Researcher: The target is a death domain-containing protein from Amphimedon queenslandica.

Target sequence: MASKPSHFPLDISKLNFVLQVLKHYKFPEARWFKFGLNLGLLHPTLKAIESANKEDPANCLMECLAKWLTEGSDHTLVWQTLANALRGMNLISISTDIRKTSNNVIIKF

Starting minibinder sequence: SEEERAQRLLRKYKRKVKRVLRKAKREGLSQEEANKRVRKVAKAFKEKYGLEEDFMNELQFHVLADVWQEFKEEDAAENQ

Backbone model:
Amino acid sequence: MASKPSHFPLDISKLNFVLQVLKHYKFPEARWFKFGLNLGLLHPTLKAIESANKEDPANCLMECLAKWLTEGSDHTLVWQTLANALRGMNLISISTDIRKTSNNVIIKF
Amino acid sequence: SEEERAQRLLRKYKRKVKRVLRKAKREGLSQEEANKRVRKVAKAFKEKYGLEEDFMNELQFHVLADVWQEFKEEDAAENQ
Repeated sequence: MASKPSHFPLDISKLNFVLQVLKHYKFPEARWFKFGLNLGLLHPTLKAIESANKEDPANCLMECLAKWLTEGSDHTLVWQTLANALRGMNLISISTDIRKTSNNVIIKF
Repeated sequence: SEEERAQRLLRKYKRKVKRVLRKAKREGLSQEEANKRVRKVAKAFKEKYGLEEDFMNELQFHVLADVWQEFKEEDAAENQ
């Protein structure tokens, strides 16, 4: 069954906001590699990011998301894909919070 | 078209969220109090236009990203 197209696909301009959302929900940055796999990135791509950013998981996560936001297809560049990836690594509460934004506003003013 | 409707809804919702947050800032409300007001606006907006859950979720995140970036730029300009 074909997935429904998103009216609002994510792109690279959303990188810093996606990082802020993950930080707000206390995503464990050390698990960035598994997250990248669940987003559909290839193992060699993630190893290259790891090599380039030795022992800096925050930067690894940033590069991982940047790669996904630039190389993903429009139908997979949605918040649902992020939520599914988190669920697949057993981060259920974060996944649920992302799916139900009407109850969780994270804007600082 | 469907795309034009989505963009109109985006603009309408963004305007409402910005208005609420600017008013909350002027009133000195806490982050939690401001969040409650935005949640009420979101619920009312979803009901008014009969929006599906997934569509409203995507709309909210898109608008939050836009508003977050715009307020950051306004704060930086004010501190110069």

Modeller: All structures and outcomes here come from computational prediction, with nothing measured at the bench.

Researcher: The first mutant pairs Lys25Leu in binder helix 1 with Val67Ala in helix 3. What happens?

Modeller: Lys25 rests against the target's Phe109, and Val67 against its Ile107. The pair is predicted to impair binding, so the starting design stays the incumbent. Neither replacement keeps a steady contact. Less cover for the target's hydrophobic tail probably explains the loss, though either change could be responsible.

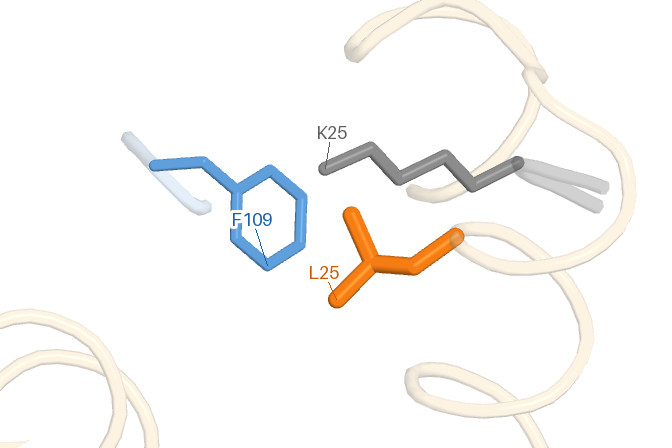
Lys25Leu beside target Phe109, with the old side chain gray, the new one orange and target residues blue. In every panel, a dashed line is a polar contact in that particular model; the discussion ignores those that don't recur across predictions.

Researcher: What about Asp66Asn in helix 3?

Modeller: Asp66 only grazes target Lys14. Predicted binding is essentially unchanged, and the incumbent stays. Asn66 grazes the same lysine, suggesting that the negative charge contributes little here.

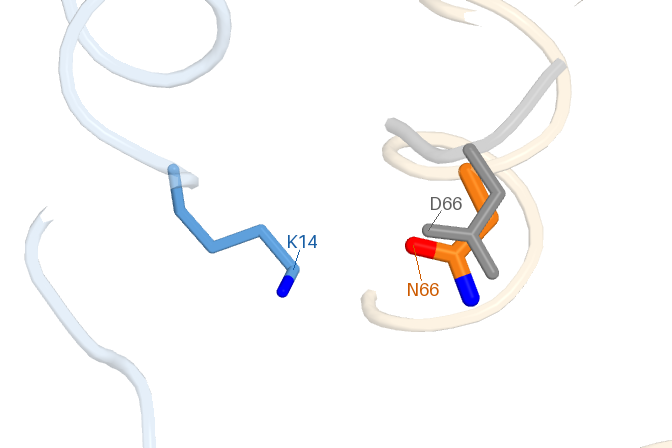
Asp66Asn beside target Lys14.

Researcher: And Asn35Ile in helix 2 with Trp68Leu in helix 3?

Modeller: Asn35 touches target Val105 and hydrogen-bonds to its backbone, while Trp68 spans target Asn16, Phe17 and Gln20. This mutant underperforms in silico and is dropped. Ile35 keeps the contact without the hydrogen bond, and Leu68 reaches target Phe17 and Ile107. Losing the polar group, the broad ring or both may outweigh a new salt bridge from binder Asp66 to target Lys14.

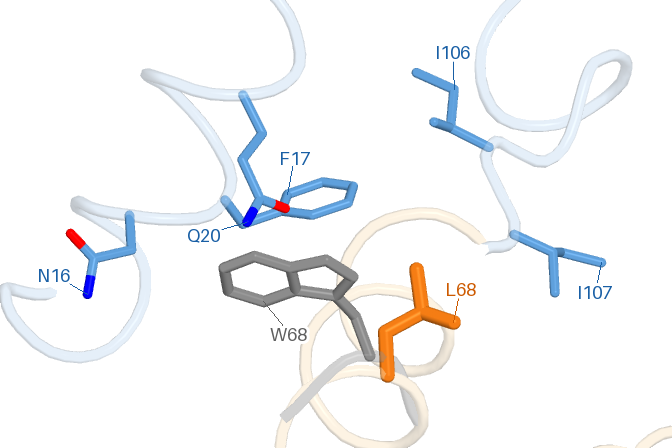
Trp68Leu with target Asn16, Phe17, Gln20, Ile106 and Ile107.

Researcher: How does Ala6Leu in helix 1 fare?

Modeller: Ala6 lies against target His7 and Phe8. The mutant is about level with the incumbent in silico and is not kept. Leu6 touches the same residues, so the extra bulk seems tolerated without adding anything useful.

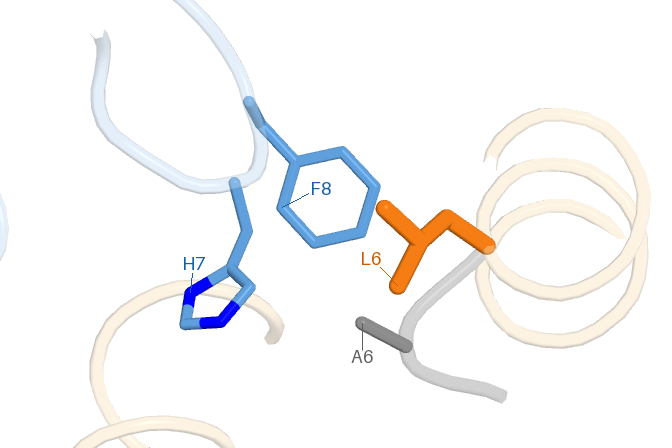
Ala6Leu next to target His7 and Phe8.

Researcher: What does Ala65Leu do in helix 3?

Modeller: Ala65 sits against target Lys14 and Phe17. The change is predicted to impair binding severely and is discarded. No reliable bound arrangement emerges, so the new contacts are unknown. Most likely the helix approaches the target too closely here to accommodate leucine.

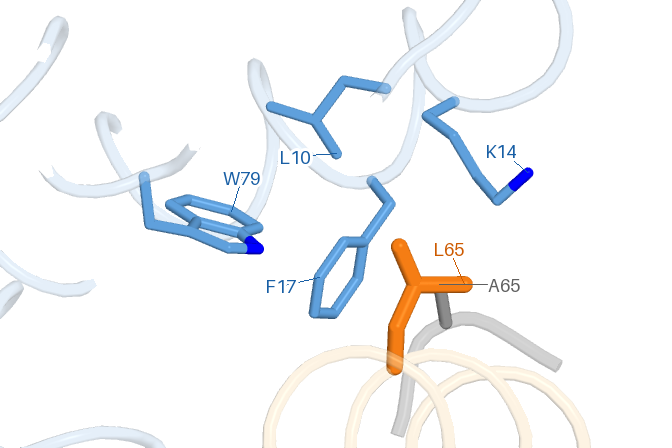
Ala65Leu with target Leu10, Lys14, Phe17 and Trp79.

Researcher: What about Phe61Leu with His62Ser, both in helix 3?

Modeller: Phe61 contacts target Phe17, Trp79 and Thr101, and His62 meets target Phe8 and Lys14. Predicted binding hardly moves, and the incumbent remains. Leu61 keeps only target Trp79, and Ser62 only target Phe8. Apparently neither ring is essential in this design, despite its many neighbours.

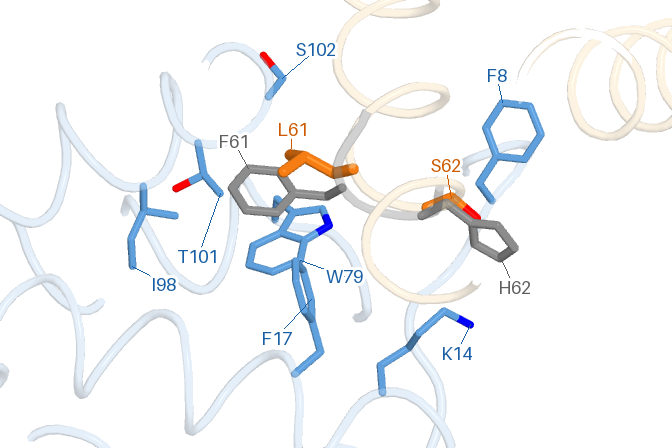
Phe61Leu and His62Ser with target residues including Phe8, Lys14, Phe17, Trp79 and Thr101.

Researcher: And Asn35Ser in helix 2?

Modeller: Asn35 lies against target Val105 and bonds to its backbone. The mutant outperforms the incumbent in silico and takes its place. Ser35 preserves both interactions and also touches target Asn104, while binder Gln60 gains a hydrogen bond to target Asn103. A shorter polar side chain may let this target loop settle closer without giving up the backbone bond.

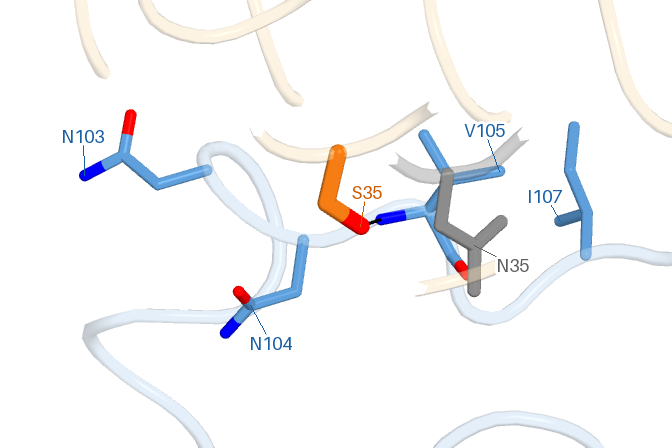
Asn35Ser with target Asn103, Asn104, Val105 and Ile107.

Researcher: What follows from Leu29Lys in a binder loop and Phe71Leu in helix 3?

Modeller: Leu29 has no steady target partner, and Phe71 leans on target Phe109. Together the changes are predicted to impair binding, so neither is kept. Lys29 just brushes that phenylalanine, Leu71 shifts to target Ile107, and binder Gln31 loses its hydrogen bond to the Ile107 backbone. Losing the aromatic pairing is a plausible cause, but it is not isolated.

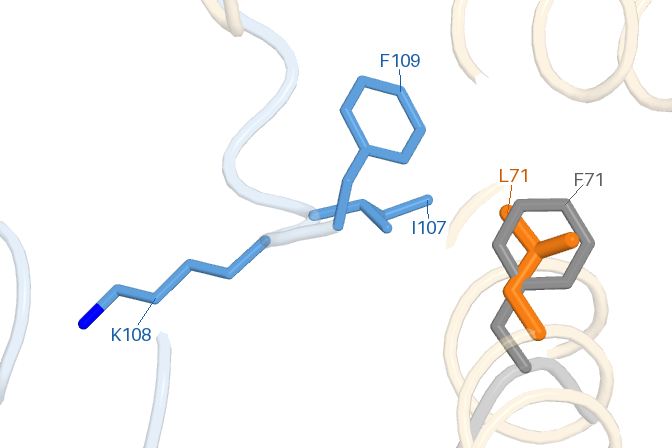
Phe71Leu near target Ile107, Lys108 and Phe109.

Researcher: How about Glu3Leu in helix 1 with Ala65Ile in helix 3?

Modeller: Glu3 makes no lasting contact, while Ala65 faces target Lys14 and Phe17. The mutant underperforms by a wide margin in silico and is dropped. Leu3 stays off the target and Ile65 keeps alanine's partners, so the contacts alone do not explain it. Taken with Ala65Leu, the result suggests crowding at position 65.

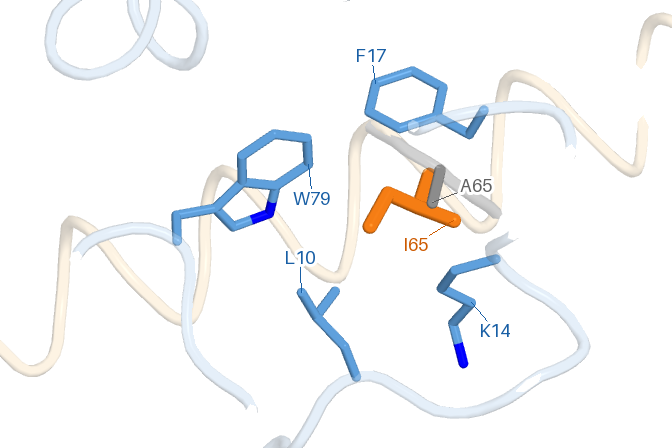
Ala65Ile with target Leu10, Lys14, Phe17 and Trp79.

Researcher: And Glu2Ser in helix 1 with Ser35Leu in helix 2?

Modeller: Glu2 skims target Lys4. Ser35 touches target Asn104 and Val105, bonding to the latter's backbone. The pair is predicted to impair binding, and the incumbent stands. Ser2 skims target His7, while Leu35 adds target Ile106 but loses the hydrogen bond. As with Asn35Ile, a hydrophobic side chain seems a poor match for exposed backbone, though both came with another change.

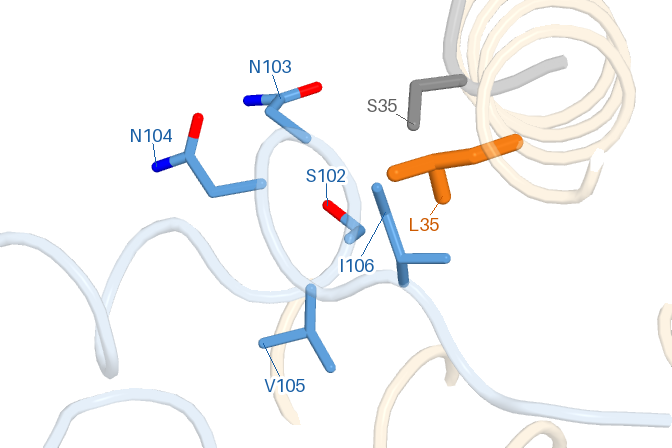
Ser35Leu alongside target Ser102 through Ile106.

Researcher: What happens with Gln31Asn in helix 2 and Asn57Lys in helix 3?

Modeller: Gln31 hydrogen-bonds to the backbone of target Val105 and Ile107, and Asn57 lightly touches target Trp79 and Ser102. This pair is predicted to improve binding greatly, and the mutant becomes the incumbent. Asn31 simply rests on target Val105, and Lys57 grazes target Leu77 and Ser102. Elsewhere, binder Glu58 gains a hydrogen bond to target His7, and binder Phe61 reaches target Val18. The benefit may come from the interface resettling, and neither change can be credited alone.

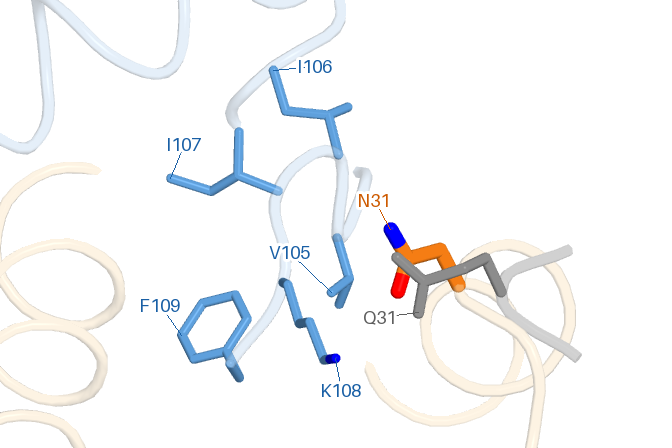
Gln31Asn alongside target Val105 through Phe109.

Researcher: What about Leu21Val in helix 1 with Glu58Tyr in helix 3?

Modeller: Leu21 touches target Phe109. Glu58 nestles among target Ser6, His7, Phe8 and Thr76, hydrogen-bonding to His7 and to the backbone of His7 and Phe8. The mutant underperforms heavily in silico and is rejected. Val21 scarcely reaches target Val105 and Phe109. Tyr58 meets target Pro5, Phe8 and Thr76 without the hydrogen bonds, and binder Phe55 loses target His7 and Phe8. The bulky ring may displace this loop, and the shorter valine may loosen the tail.

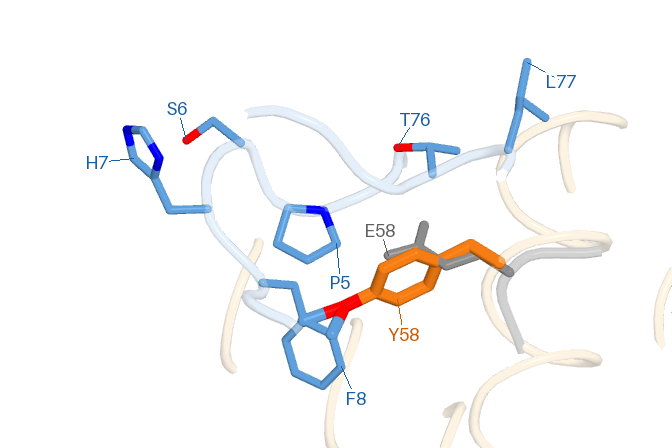
Glu58Tyr with target Pro5 through Phe8, Thr76 and Leu77.

Researcher: And Glu58Gln with Lys72Glu, both in helix 3?

Modeller: Glu58 holds that same network, and Lys72 brushes target Asn16. The result is roughly a tie in silico, so the incumbent stays. Gln58 touches target Phe8 and Thr76 without the hydrogen bonds, and Glu72 has no steady partner. Those bonds therefore look dispensable, which points to tyrosine's bulk or Leu21Val in the previous mutant.

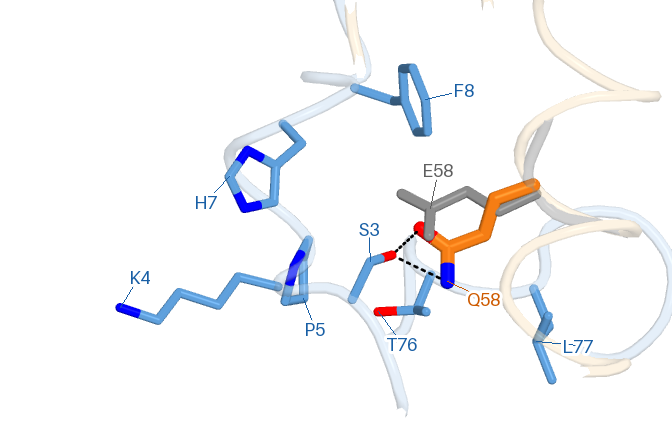
Glu58Gln with target residues including His7, Phe8, Thr76 and Leu77.

Researcher: How do Gln60Ser and Trp68Met in helix 3 fare?

Modeller: Gln60 hydrogen-bonds to target Asn103 and the backbone of target Ser102. Trp68 now covers target Asn16, Phe17, Gln20, Ile107 and Phe109, and bonds to the backbone of target Lys108. The changes are predicted to impair binding sharply and are not kept. Ser60 still touches Ser102 and bonds to Asn103, but Met68 retains only Phe109. Losing tryptophan's bridge between the target's helix and tail is the likelier cause, although position 60 also loses its backbone bond.

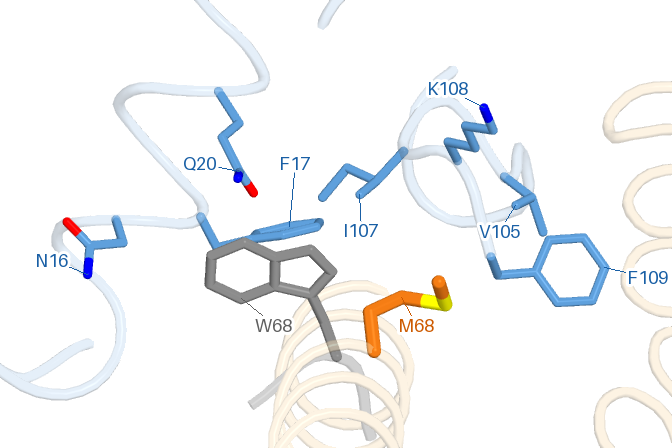
Trp68Met with target residues including Asn16, Phe17, Gln20, Ile107 and Phe109.

Researcher: What about Arg22Leu with Glu27Lys, both in helix 1?

Modeller: Neither original residue has a steady target contact. The mutant outperforms the incumbent in silico, and both changes carry forward. The new side chains also stay off the target, although binder Leu64 gains a contact with target Phe109. The effect may be indirect, and the contacts do not really explain it.

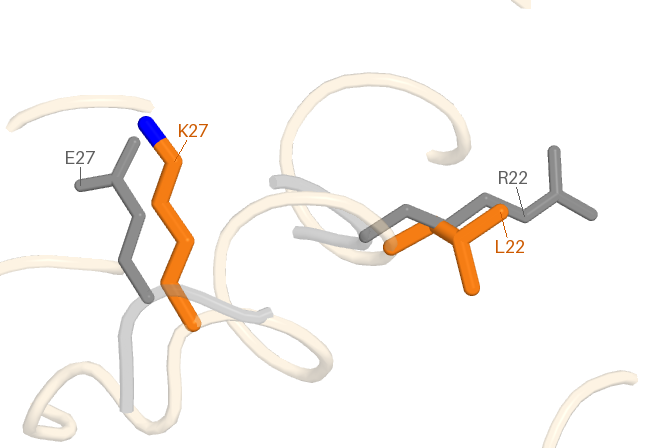
Arg22Leu and Glu27Lys, with no target residue near enough to be drawn.

Researcher: And Asp54Tyr with Lys57Phe in helix 3?

Modeller: Asp54 rests on target Leu77, and Lys57 grazes target Leu77 and Ser102. In silico the mutant underperforms badly, leaving the incumbent in place. Tyr54 only skims target Met1 and Gln80, while Phe57 presses against target Trp79, Arg99 and Ser102. Binder Lys25 loses its hydrogen bond to the backbone of target Phe109, and binder Glu58 its bonds to target His7. The added rings may make their contacts at the cost of the wider fit.

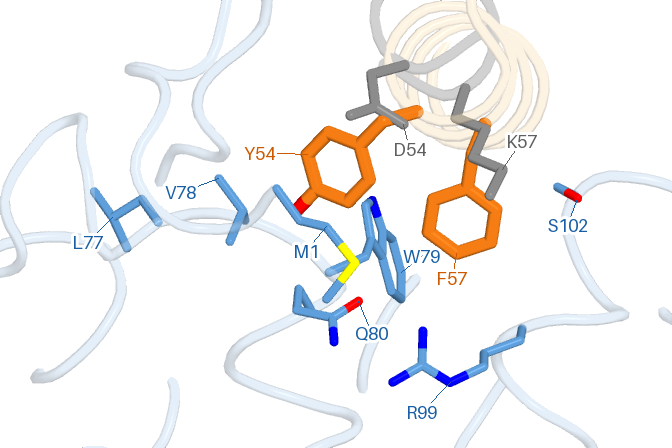
Lys57Phe and Asp54Tyr with target residues including Leu77, Trp79, Gln80, Arg99 and Ser102.

Researcher: What do His62Trp and Trp68Glu do in helix 3?

Modeller: His62 contacts target Phe8, Leu10 and Lys14, and Trp68 bridges from the target helix around Phe17 to the tail. The pair is predicted to impair binding strongly and is dropped. Trp62 keeps histidine's partners and adds target Val78. Glu68 touches target Ile107 and bonds to the backbone of target Ile106, but leaves the helix. A charged side chain probably cannot replace the broad ring, consistent with the other Trp68 mutants, though Trp62 may contribute.

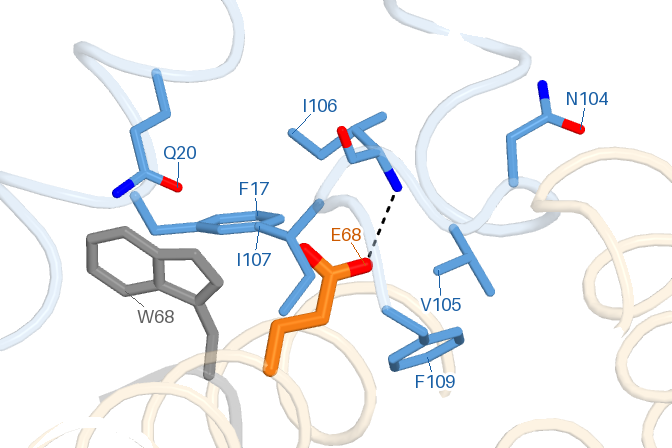
Trp68Glu with target residues including Phe17, Gln20, Ile106, Ile107 and Phe109.

Researcher: How about Arg5Tyr in helix 1 with Lys72Tyr in helix 3?

Modeller: Neither Arg5 nor Lys72 steadily touches the target in the incumbent. The mutant underperforms greatly in silico and is set aside. The tyrosines make no steady contact either, but binder Lys25 loses its backbone bond to target Phe109, binder Leu64 slips off that residue, and binder Asp66 loses its salt bridge to target Lys14. The contacts do not show why these changes cost so much.

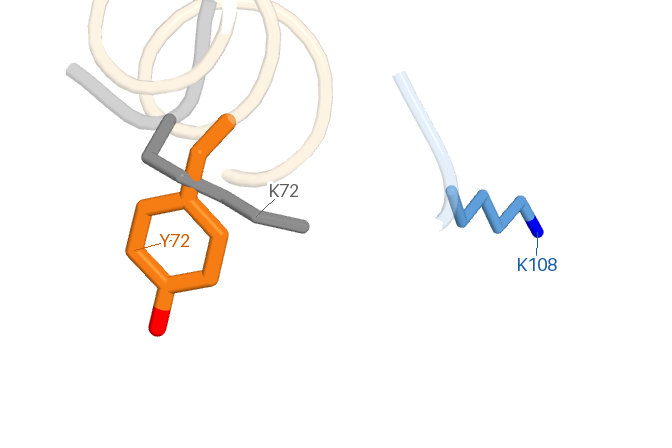
Lys72Tyr near target Lys108.

Researcher: Which design comes out best overall?

Modeller: The one carrying Arg22Leu, Glu27Lys, Gln31Asn, Asn35Ser and Asn57Lys. It far outperforms the start in silico, and its interface is predicted with confidence.

Final sequence: SEEERAQRLLRKYKRKVKRVLLKAKRKGLSNEEASKRVRKVAKAFKEKYGLEEDFMKELQFHVLADVWQEFKEEDAAENQ

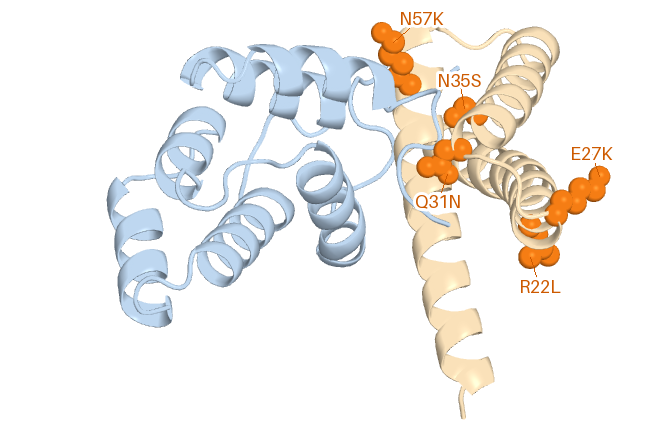
The final complex, with the target pale blue, the binder pale orange and side chains that differ from the start as orange spheres.

Researcher: So what does this target want from a binder?

Modeller: The predictions favor binder helix 3 lying close against target Lys14 and Phe17, with a tiny alanine at binder position 65 and a broad tryptophan at 68 reaching across to the tail. Every Trp68 replacement underperforms in silico, though each has a companion change. Binder Phe61 and His62 fill out this face, but smaller residues are tolerated there in the starting design.

Along the target's tail, the predictions favor a small hydrogen-bonding residue at binder position 35, where serine is the only gain traced to a single change. They also favor surrounding target Phe109 with binder Leu21, Lys25, Leu64, Val67 and Phe71. At the other end, target Phe8 is covered by hydrophobic binder residues Ala6, Leu10, Phe55 and Leu59, with glutamate or glutamine acceptable at 58. Binder Asn31 with Lys57, and Leu22 with Lys27, are supported only as pairs.

The predictions argue against bulk at binder position 65, replacing Trp68, hydrophobic residues at 35 and trimming the side chains around the tail. They also urge caution with new aromatics at the interface's edge, since mutants carrying them at 54 and 57, at 58 or at 72 all underperform greatly in silico, even where new contacts appear.